# Reshaping a minibinder's interface with a P-II protein

The target is a probable nitrogen regulatory protein P-II from Pseudomonadota.

Target sequence: MPNTHPCKLVVIIAEEALEGPLAKDVMALGAHGYTVSDVRGCGSHGMRSGVWDADSSIRMEILCDADTSLAITRHVEDAYFRNYAMVTYVADVGVLRPEKFVR

Starting binder: SDFEVLEESIKIIDQKDDDELRRFLDEQIPFYPILGAIIVAAVLPGTSVTVHFNRRDSDGGWINYTIIIRREGDQIIVYLRVVRIPPPPN

Predicted complex (target, then binder):
């Protein structure tokens, strides 16, 4: 069994127009990198009010240490939550090569 | 700055009942489908996931949600806090 090292995964789901600003912000706050994917979804109660098909969303993922994860989530709440509907979550994950993400 | 706590609660779910956790999250995050299932998969045994999201209130303010989910022993512990942020004055 390979050894894993504890790390934080920060996930931000937001409109695609925010990719540029969010990427700049997370890097300035200490992220060593991020990934972005385009996402679409539909649920029984998850339709937006009449604009579902017009919106594109991204999922941005950042592997980082705990201090950086707190800085990112606090910043997103302070700078983005007043103007944009967003979701963030932070999870604990194990990684095989932590030096690429936390140092 | 000014805010009002609308709800603060703890829900206890049987560790084996991921479907109940997913349904709870789907009810709380109605405009982001499938996200509940993704979050359930992210909560590893003995760890926690913290979720923050918001939605616009009818008067221009915001409703901010904090959910903390932790798998501990034979239980899933779900903390929920809901806060209203009123619109800025004028």

All structures and effects on binding described here are computed, and none has been tested experimentally.

## Helix 2 and the loop before it

The first mutant, I39M, is predicted to associate with the target less readily than the starting design. I39, in the binder's second helix, rests against target Y89, whereas the methionine mutant has no reliable placement on the target. A compact, branched side chain may fit against that ring better than a long, flexible one. The starting design remains the current lead.

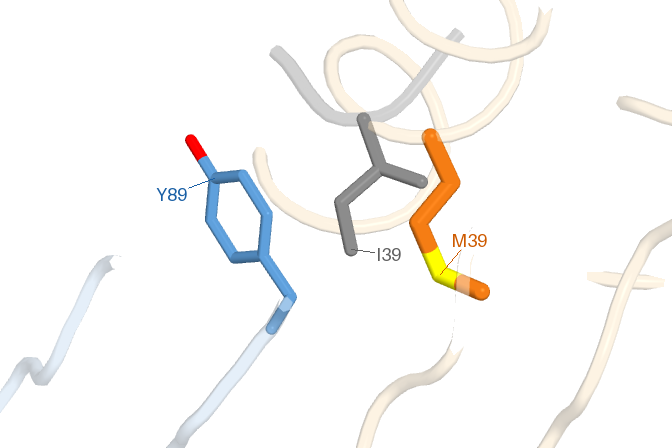
I39M beside target Y89, with the old side chain gray, the new one orange and the target's residues blue. These views use one predicted model apiece and draw its polar contacts as dashes; the discussion ignores those that don't recur across predictions.

In a word, the prediction for F31G is neutral. Binder F31, in the loop before helix 2, only grazes target A85. Glycine instead makes a backbone hydrogen bond with target C42, and binder I29 settles against target V87. These gains may just offset the cost of a floppier loop, and F31 stays.

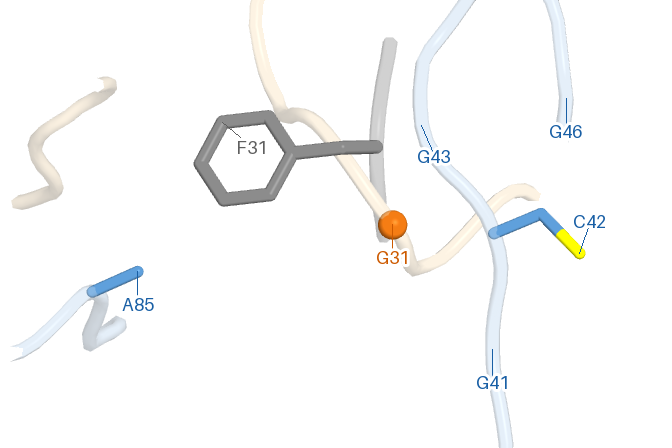
F31G with target G41, C42, G43 and A85.

## Strands 2 and 3, around target F81 and V87

For F53A, the computed verdict is an equivalent binder. F53, on binder strand 2, lies against target V87. Alanine hardly reaches target M86 and V87, and binder L35 loses touch with target I13. The ring appears dispensable, though the change is not kept.

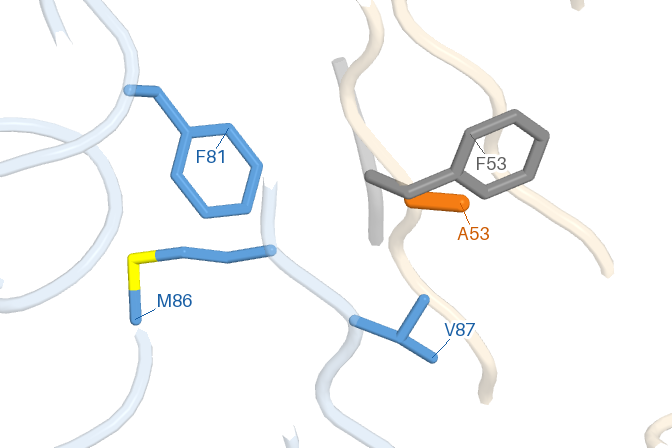
F53A with target F81, M86 and V87.

The H52F mutant is expected to bind about as readily as the current lead. Binder H52 leans on target F81 while its backbone hydrogen-bonds to that of target T88. Phenylalanine keeps both interactions and adds packing against target T73 and T88, and binder I29 meets target V87. The extra contact brings no clear advantage, so it is set aside.

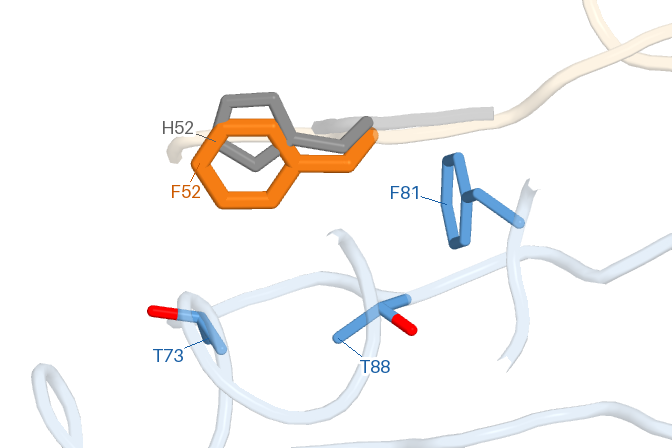
H52F with target T73, F81 and T88.

My one-word summary of the F53L prediction is worse. Phenylalanine covers target V87, but with leucine on this strand the modelled complex is too uncertain to read. Since alanine is tolerated, lost bulk is an unlikely cause; leucine's forked shape may be awkward here.

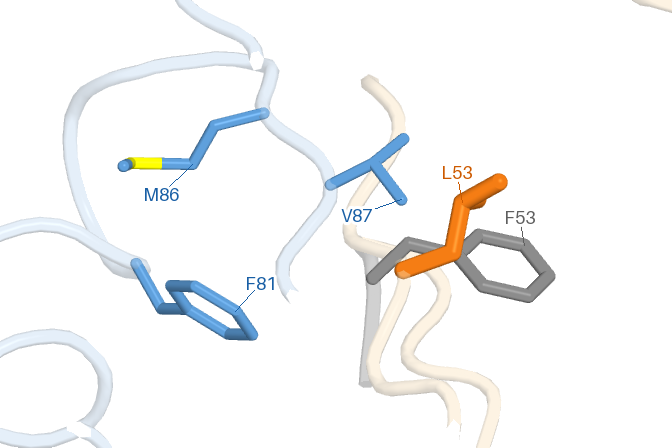
F53L with target F81, M86 and V87.

F53W goes down as an impaired binder in the modelling. No dependable arrangement emerges, so I cannot say what becomes of the contact with target V87. The indole may be too large for a site that accepts either a phenyl ring or a methyl group. F53 stays.

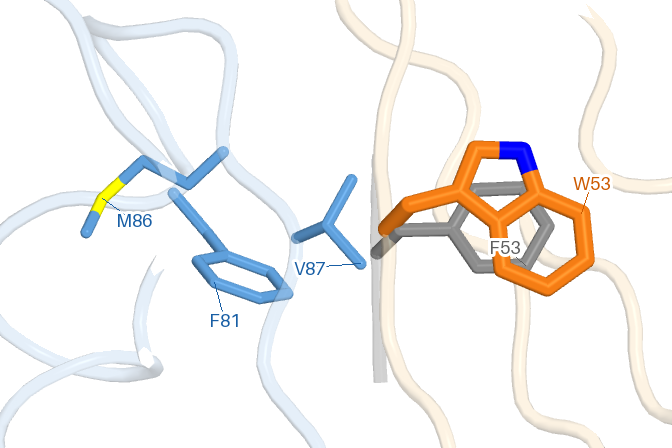
F53W with target F81, M86 and V87.

With W62L, the binder is predicted to engage less readily than the current lead. From binder strand 3, W62 spreads over the target loop from R82 to A85 and hydrogen-bonds to the R82 backbone. The mutant finds no convincing docked position, plausibly because leucine offers neither the broad face nor the indole NH.

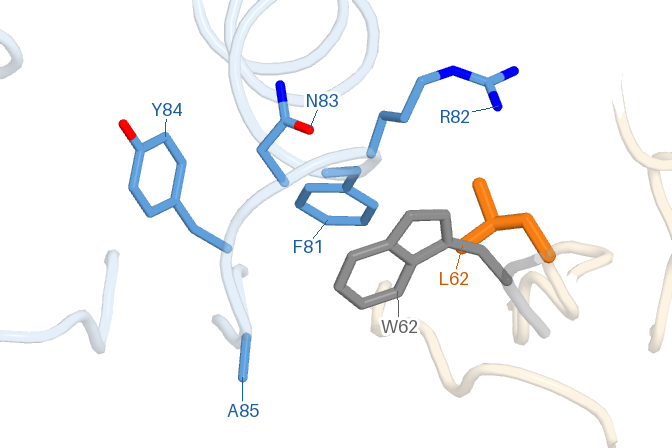
W62L with the target loop from F81 to A85.

For H52L, the word from the modelling is better. Leucine retains histidine's packing against target F81 and the backbone bond to target T88, so the contacts alone do not explain the gain. As phenylalanine brings no benefit, I suspect an aliphatic, nonpolar shape suits the F81 ring. This mutant becomes the current lead.

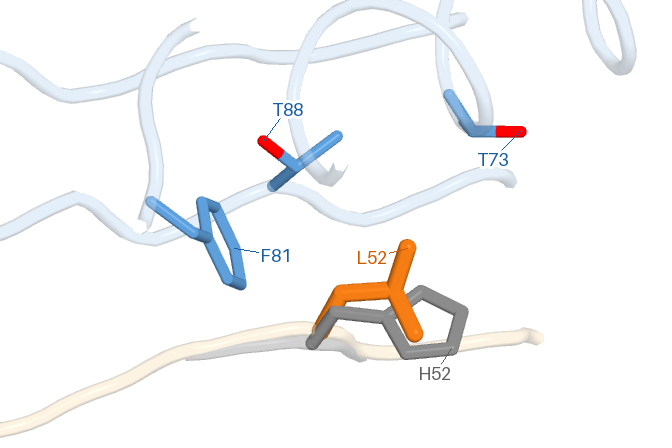
H52L with target T73, F81 and T88.

## Strand 2 and the acidic target residues

The predicted verdict on T47N is a weaker binder. Both residues touch target D92 from the start of binder strand 2, but the mutant loses the contact between binder L35 and target V87. Threonine's branched side chain favors an extended backbone, which may help hold this strand in place.

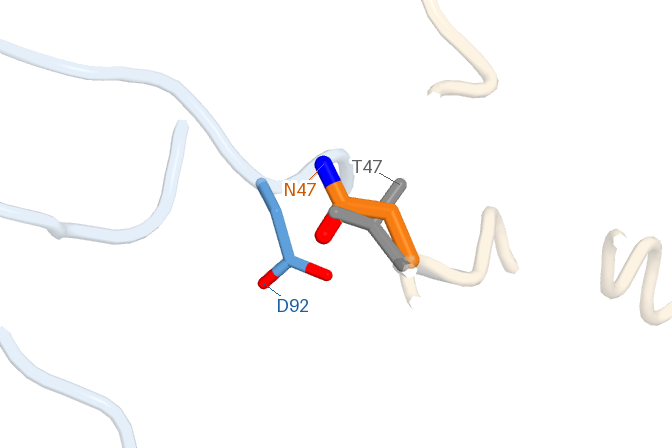
T47N beside target D92.

The L52R mutant is expected to associate less readily than the current lead. Arginine keeps the contacts with target F81 and T88 and adds a salt bridge to target E77, while binder L35 leaves target V87. The ion pair may not repay the cost of confining a charged, flexible side chain beside F81. L52 stays.

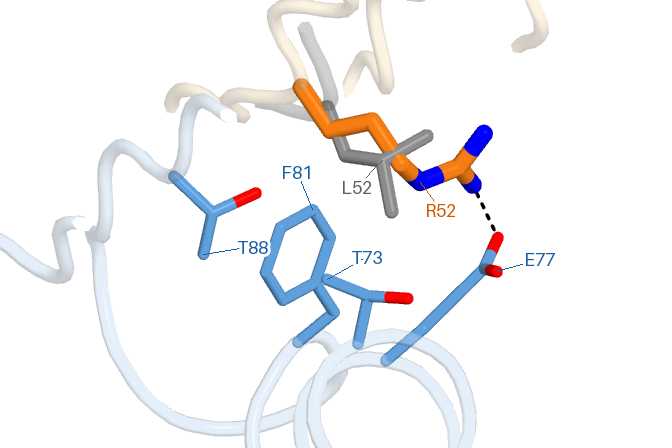
L52R with target T73, E77, F81 and T88.

## The loop leading into helix 2

Summed up in a word, I34G is predicted to be better. Neither residue makes a lasting contact with the target from this binder loop, but binder F31 now lies against target V87 as binder L35 gives up that contact. The benefit is probably indirect, with glycine letting the loop rearrange. I34G joins H52L in the current lead.

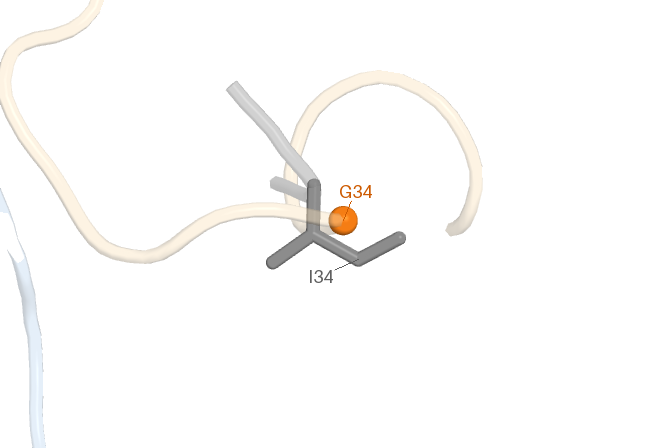
I34G, with no target residue near enough to be drawn.

P30L comes out of the calculation as an equivalent binder. The loop proline just brushes target G43 and S44, and leucine finds no steady partner. Binder Y32 picks up target W52 and V87 while binder F31 releases target I13 and V87. It looks like an even trade between neighboring rings, and P30 stays.

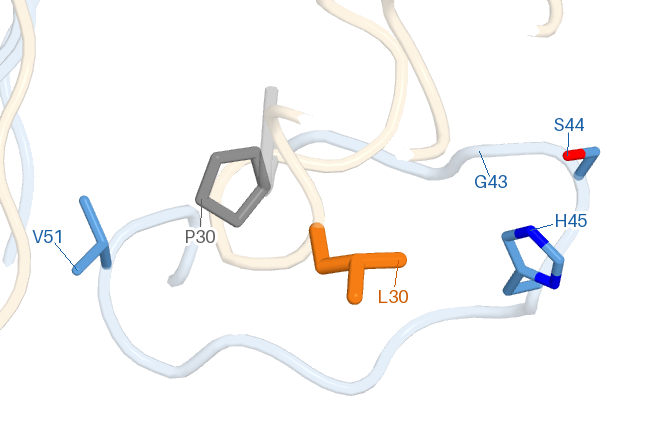
P30L with target G43, S44, H45 and V51.

## Around the target strand that carries Y89

The binder's V51R mutant is predicted to associate far less readily than the current lead. Valine sits against target Y89, between binder residues 50 and 52, whose backbones pair with the target strand. With arginine, no trustworthy complex emerges. A long, charged side chain probably cannot be housed in this nonpolar seam.

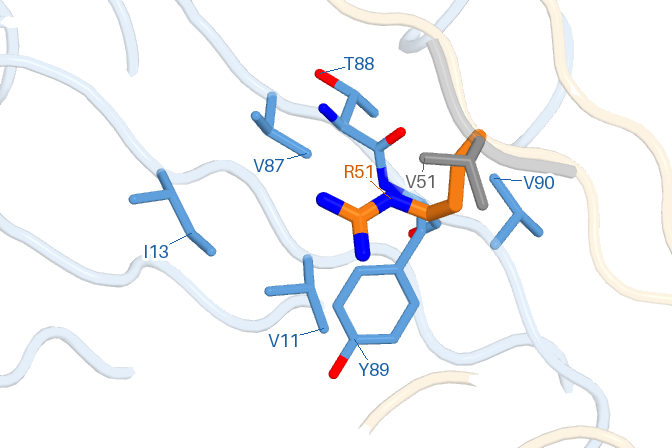
Binder V51R overlaid on the current lead's pose, with target V11, I13 and V87 through V90.

Neutral is the word for the predicted effect of S48D. At this position on binder strand 2, serine and aspartate alike only skim target V90, A91 and D92, which may be why a charge is tolerated. Binder Y32 gains target V87 as binder F31 loses target I13 and V87. The change is not carried forward.

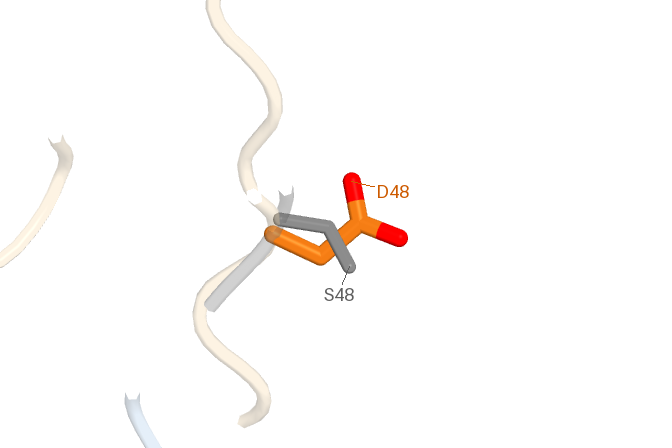
S48D, with no target residue near enough to be drawn.

On binder V51S, the computed verdict is impaired binding. Serine still touches target Y89, but the binder shifts. Its F31 leaves target I13, W52 and V87, its Y32 and L35 meet target V87, and its P33 meets target C42. A small polar group probably anchors the strand less well than valine's two methyls.

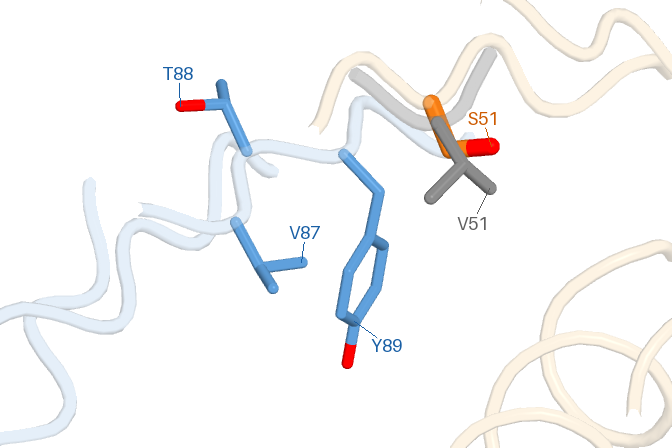
Binder V51S with target V87, T88 and Y89.

The binder's G46N mutant is expected to engage about as readily as the current lead. Neither residue holds a target contact from the tip of strand 2, which fits the indifference. Binder Y32 gains target W52, binder P33 gains target G41 and C42, and binder F31 loses target I13. Glycine stays.

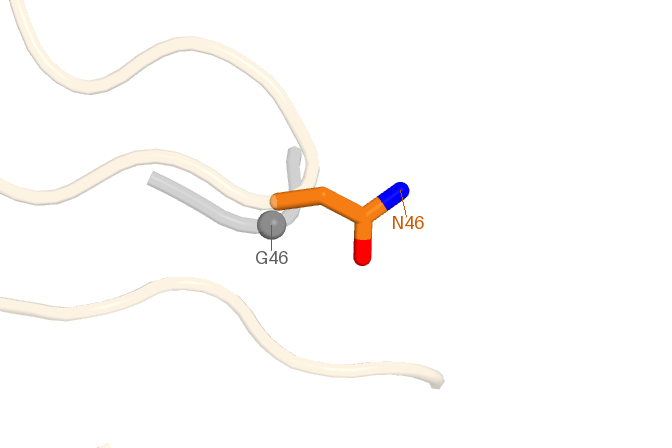
Binder G46N, with no target residue near enough to be drawn.

The V49M prediction takes two words: far worse. Methionine, like valine, reaches target Y89 and A91 from strand 2. However, binder I39 loses target Y89, and binder F31 loses target I13 and V87. I infer that the longer side chain keeps its own contacts while crowding helix 2 and the adjoining loop away.

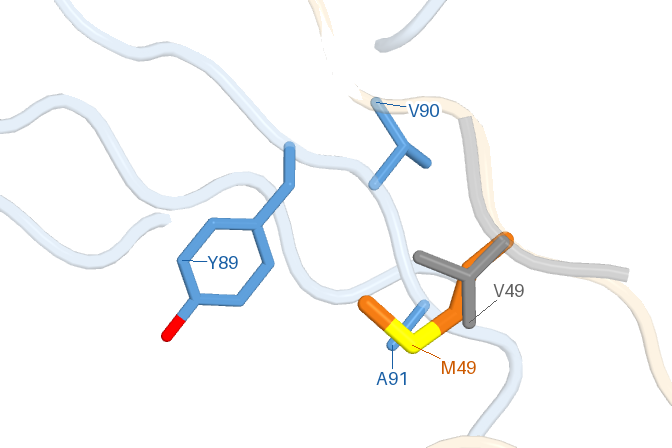
V49M with target Y89, V90 and A91.

Binder V51I rates as equivalent in the modelling. Isoleucine preserves the packing against target Y89. The binder's loop rearranges, its Y32 meeting the target's V51 and V87, its P33 meeting target C42, and its F31 leaving target I13, W52 and V87. Set beside arginine and serine, this suggests the position needs a branched, nonpolar residue. Valine is retained.

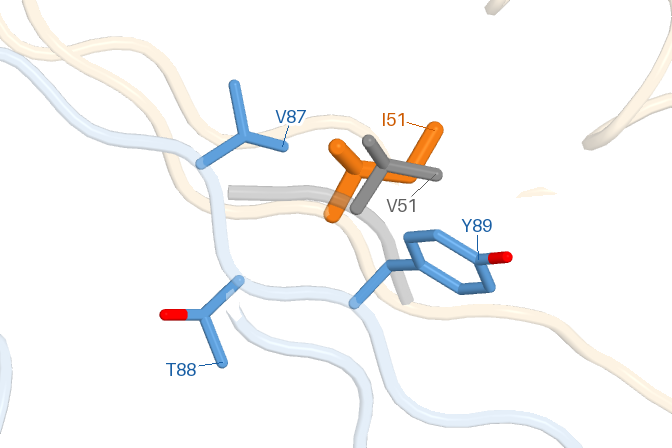
Binder V51I with target V87, T88 and Y89.

The I38E mutant is predicted to associate far more readily than the current lead. Isoleucine, on binder helix 2, scarcely reaches target Y89. Glutamate lies against that tyrosine, hydrogen-bonds to it and forms a salt bridge with target R59. The carboxylate seems to satisfy two polar partners that a hydrocarbon cannot, and the change is kept.

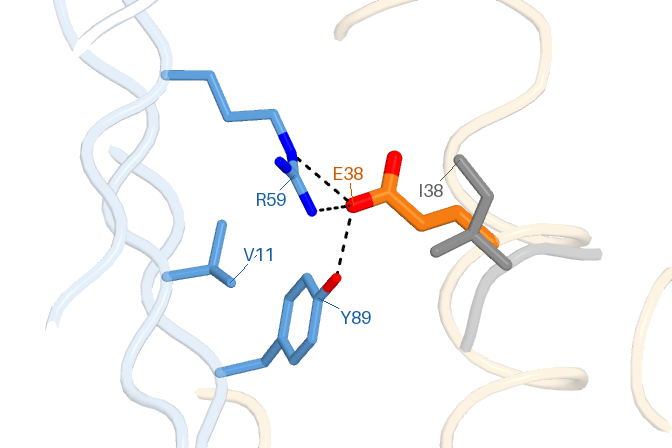
I38E with target V11, R59 and Y89.

## The whole interface

The best design overall carries I34G, I38E and H52L, and is predicted to bind far better than the start, in a complex that is modelled with confidence.

Final binder: SDFEVLEESIKIIDQKDDDELRRFLDEQIPFYPGLGAEIVAAVLPGTSVTVLFNRRDSDGGWINYTIIIRREGDQIIVYLRVVRIPPPPN

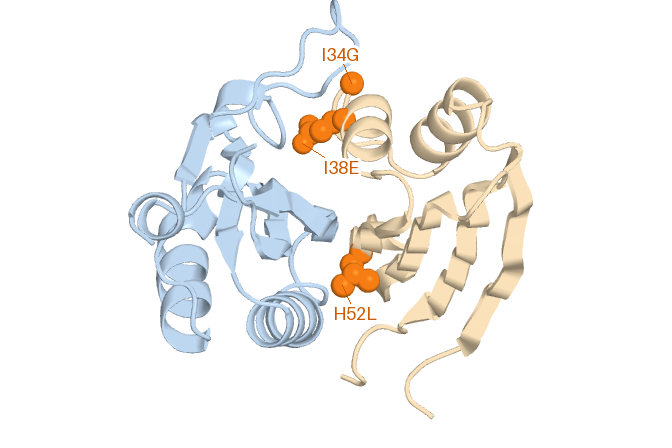
The final complex, with the target pale blue, the binder pale orange and the side chains that differ from the start as orange spheres.

The predictions favor a binder that pairs its strand 2 with the target's strand, through backbone bonds from binder T50, L52 and N54 to target V90, T88 and M86. Around target Y89 they favor compact, branched, nonpolar binder residues: isoleucine at 39, valine at 49, and valine or isoleucine at 51. Glutamate at binder position 38 completes that patch by engaging both target Y89 and R59.

Further along, the preferred binder residues are leucine at 52 against target F81 and tryptophan at 62 across the target's R82 to A85 loop, with threonine at 47 at the opposite end. Glycine is favored at binder position 34, apparently for its effect on the neighbors that cover target I13 and V87. Binder positions 30, 31, 46 and 48 each tolerate the one change tried.

The binder changes to avoid, on these predictions, are methionine at 39 or 49, arginine or serine at 51, asparagine at 47, leucine at 62, and leucine or tryptophan at 53, where alanine is acceptable. A salt bridge is not enough in itself: charge is favored at 38, where it replaces a side chain making little contact, and disfavored at 52, where it displaces a well-suited leucine.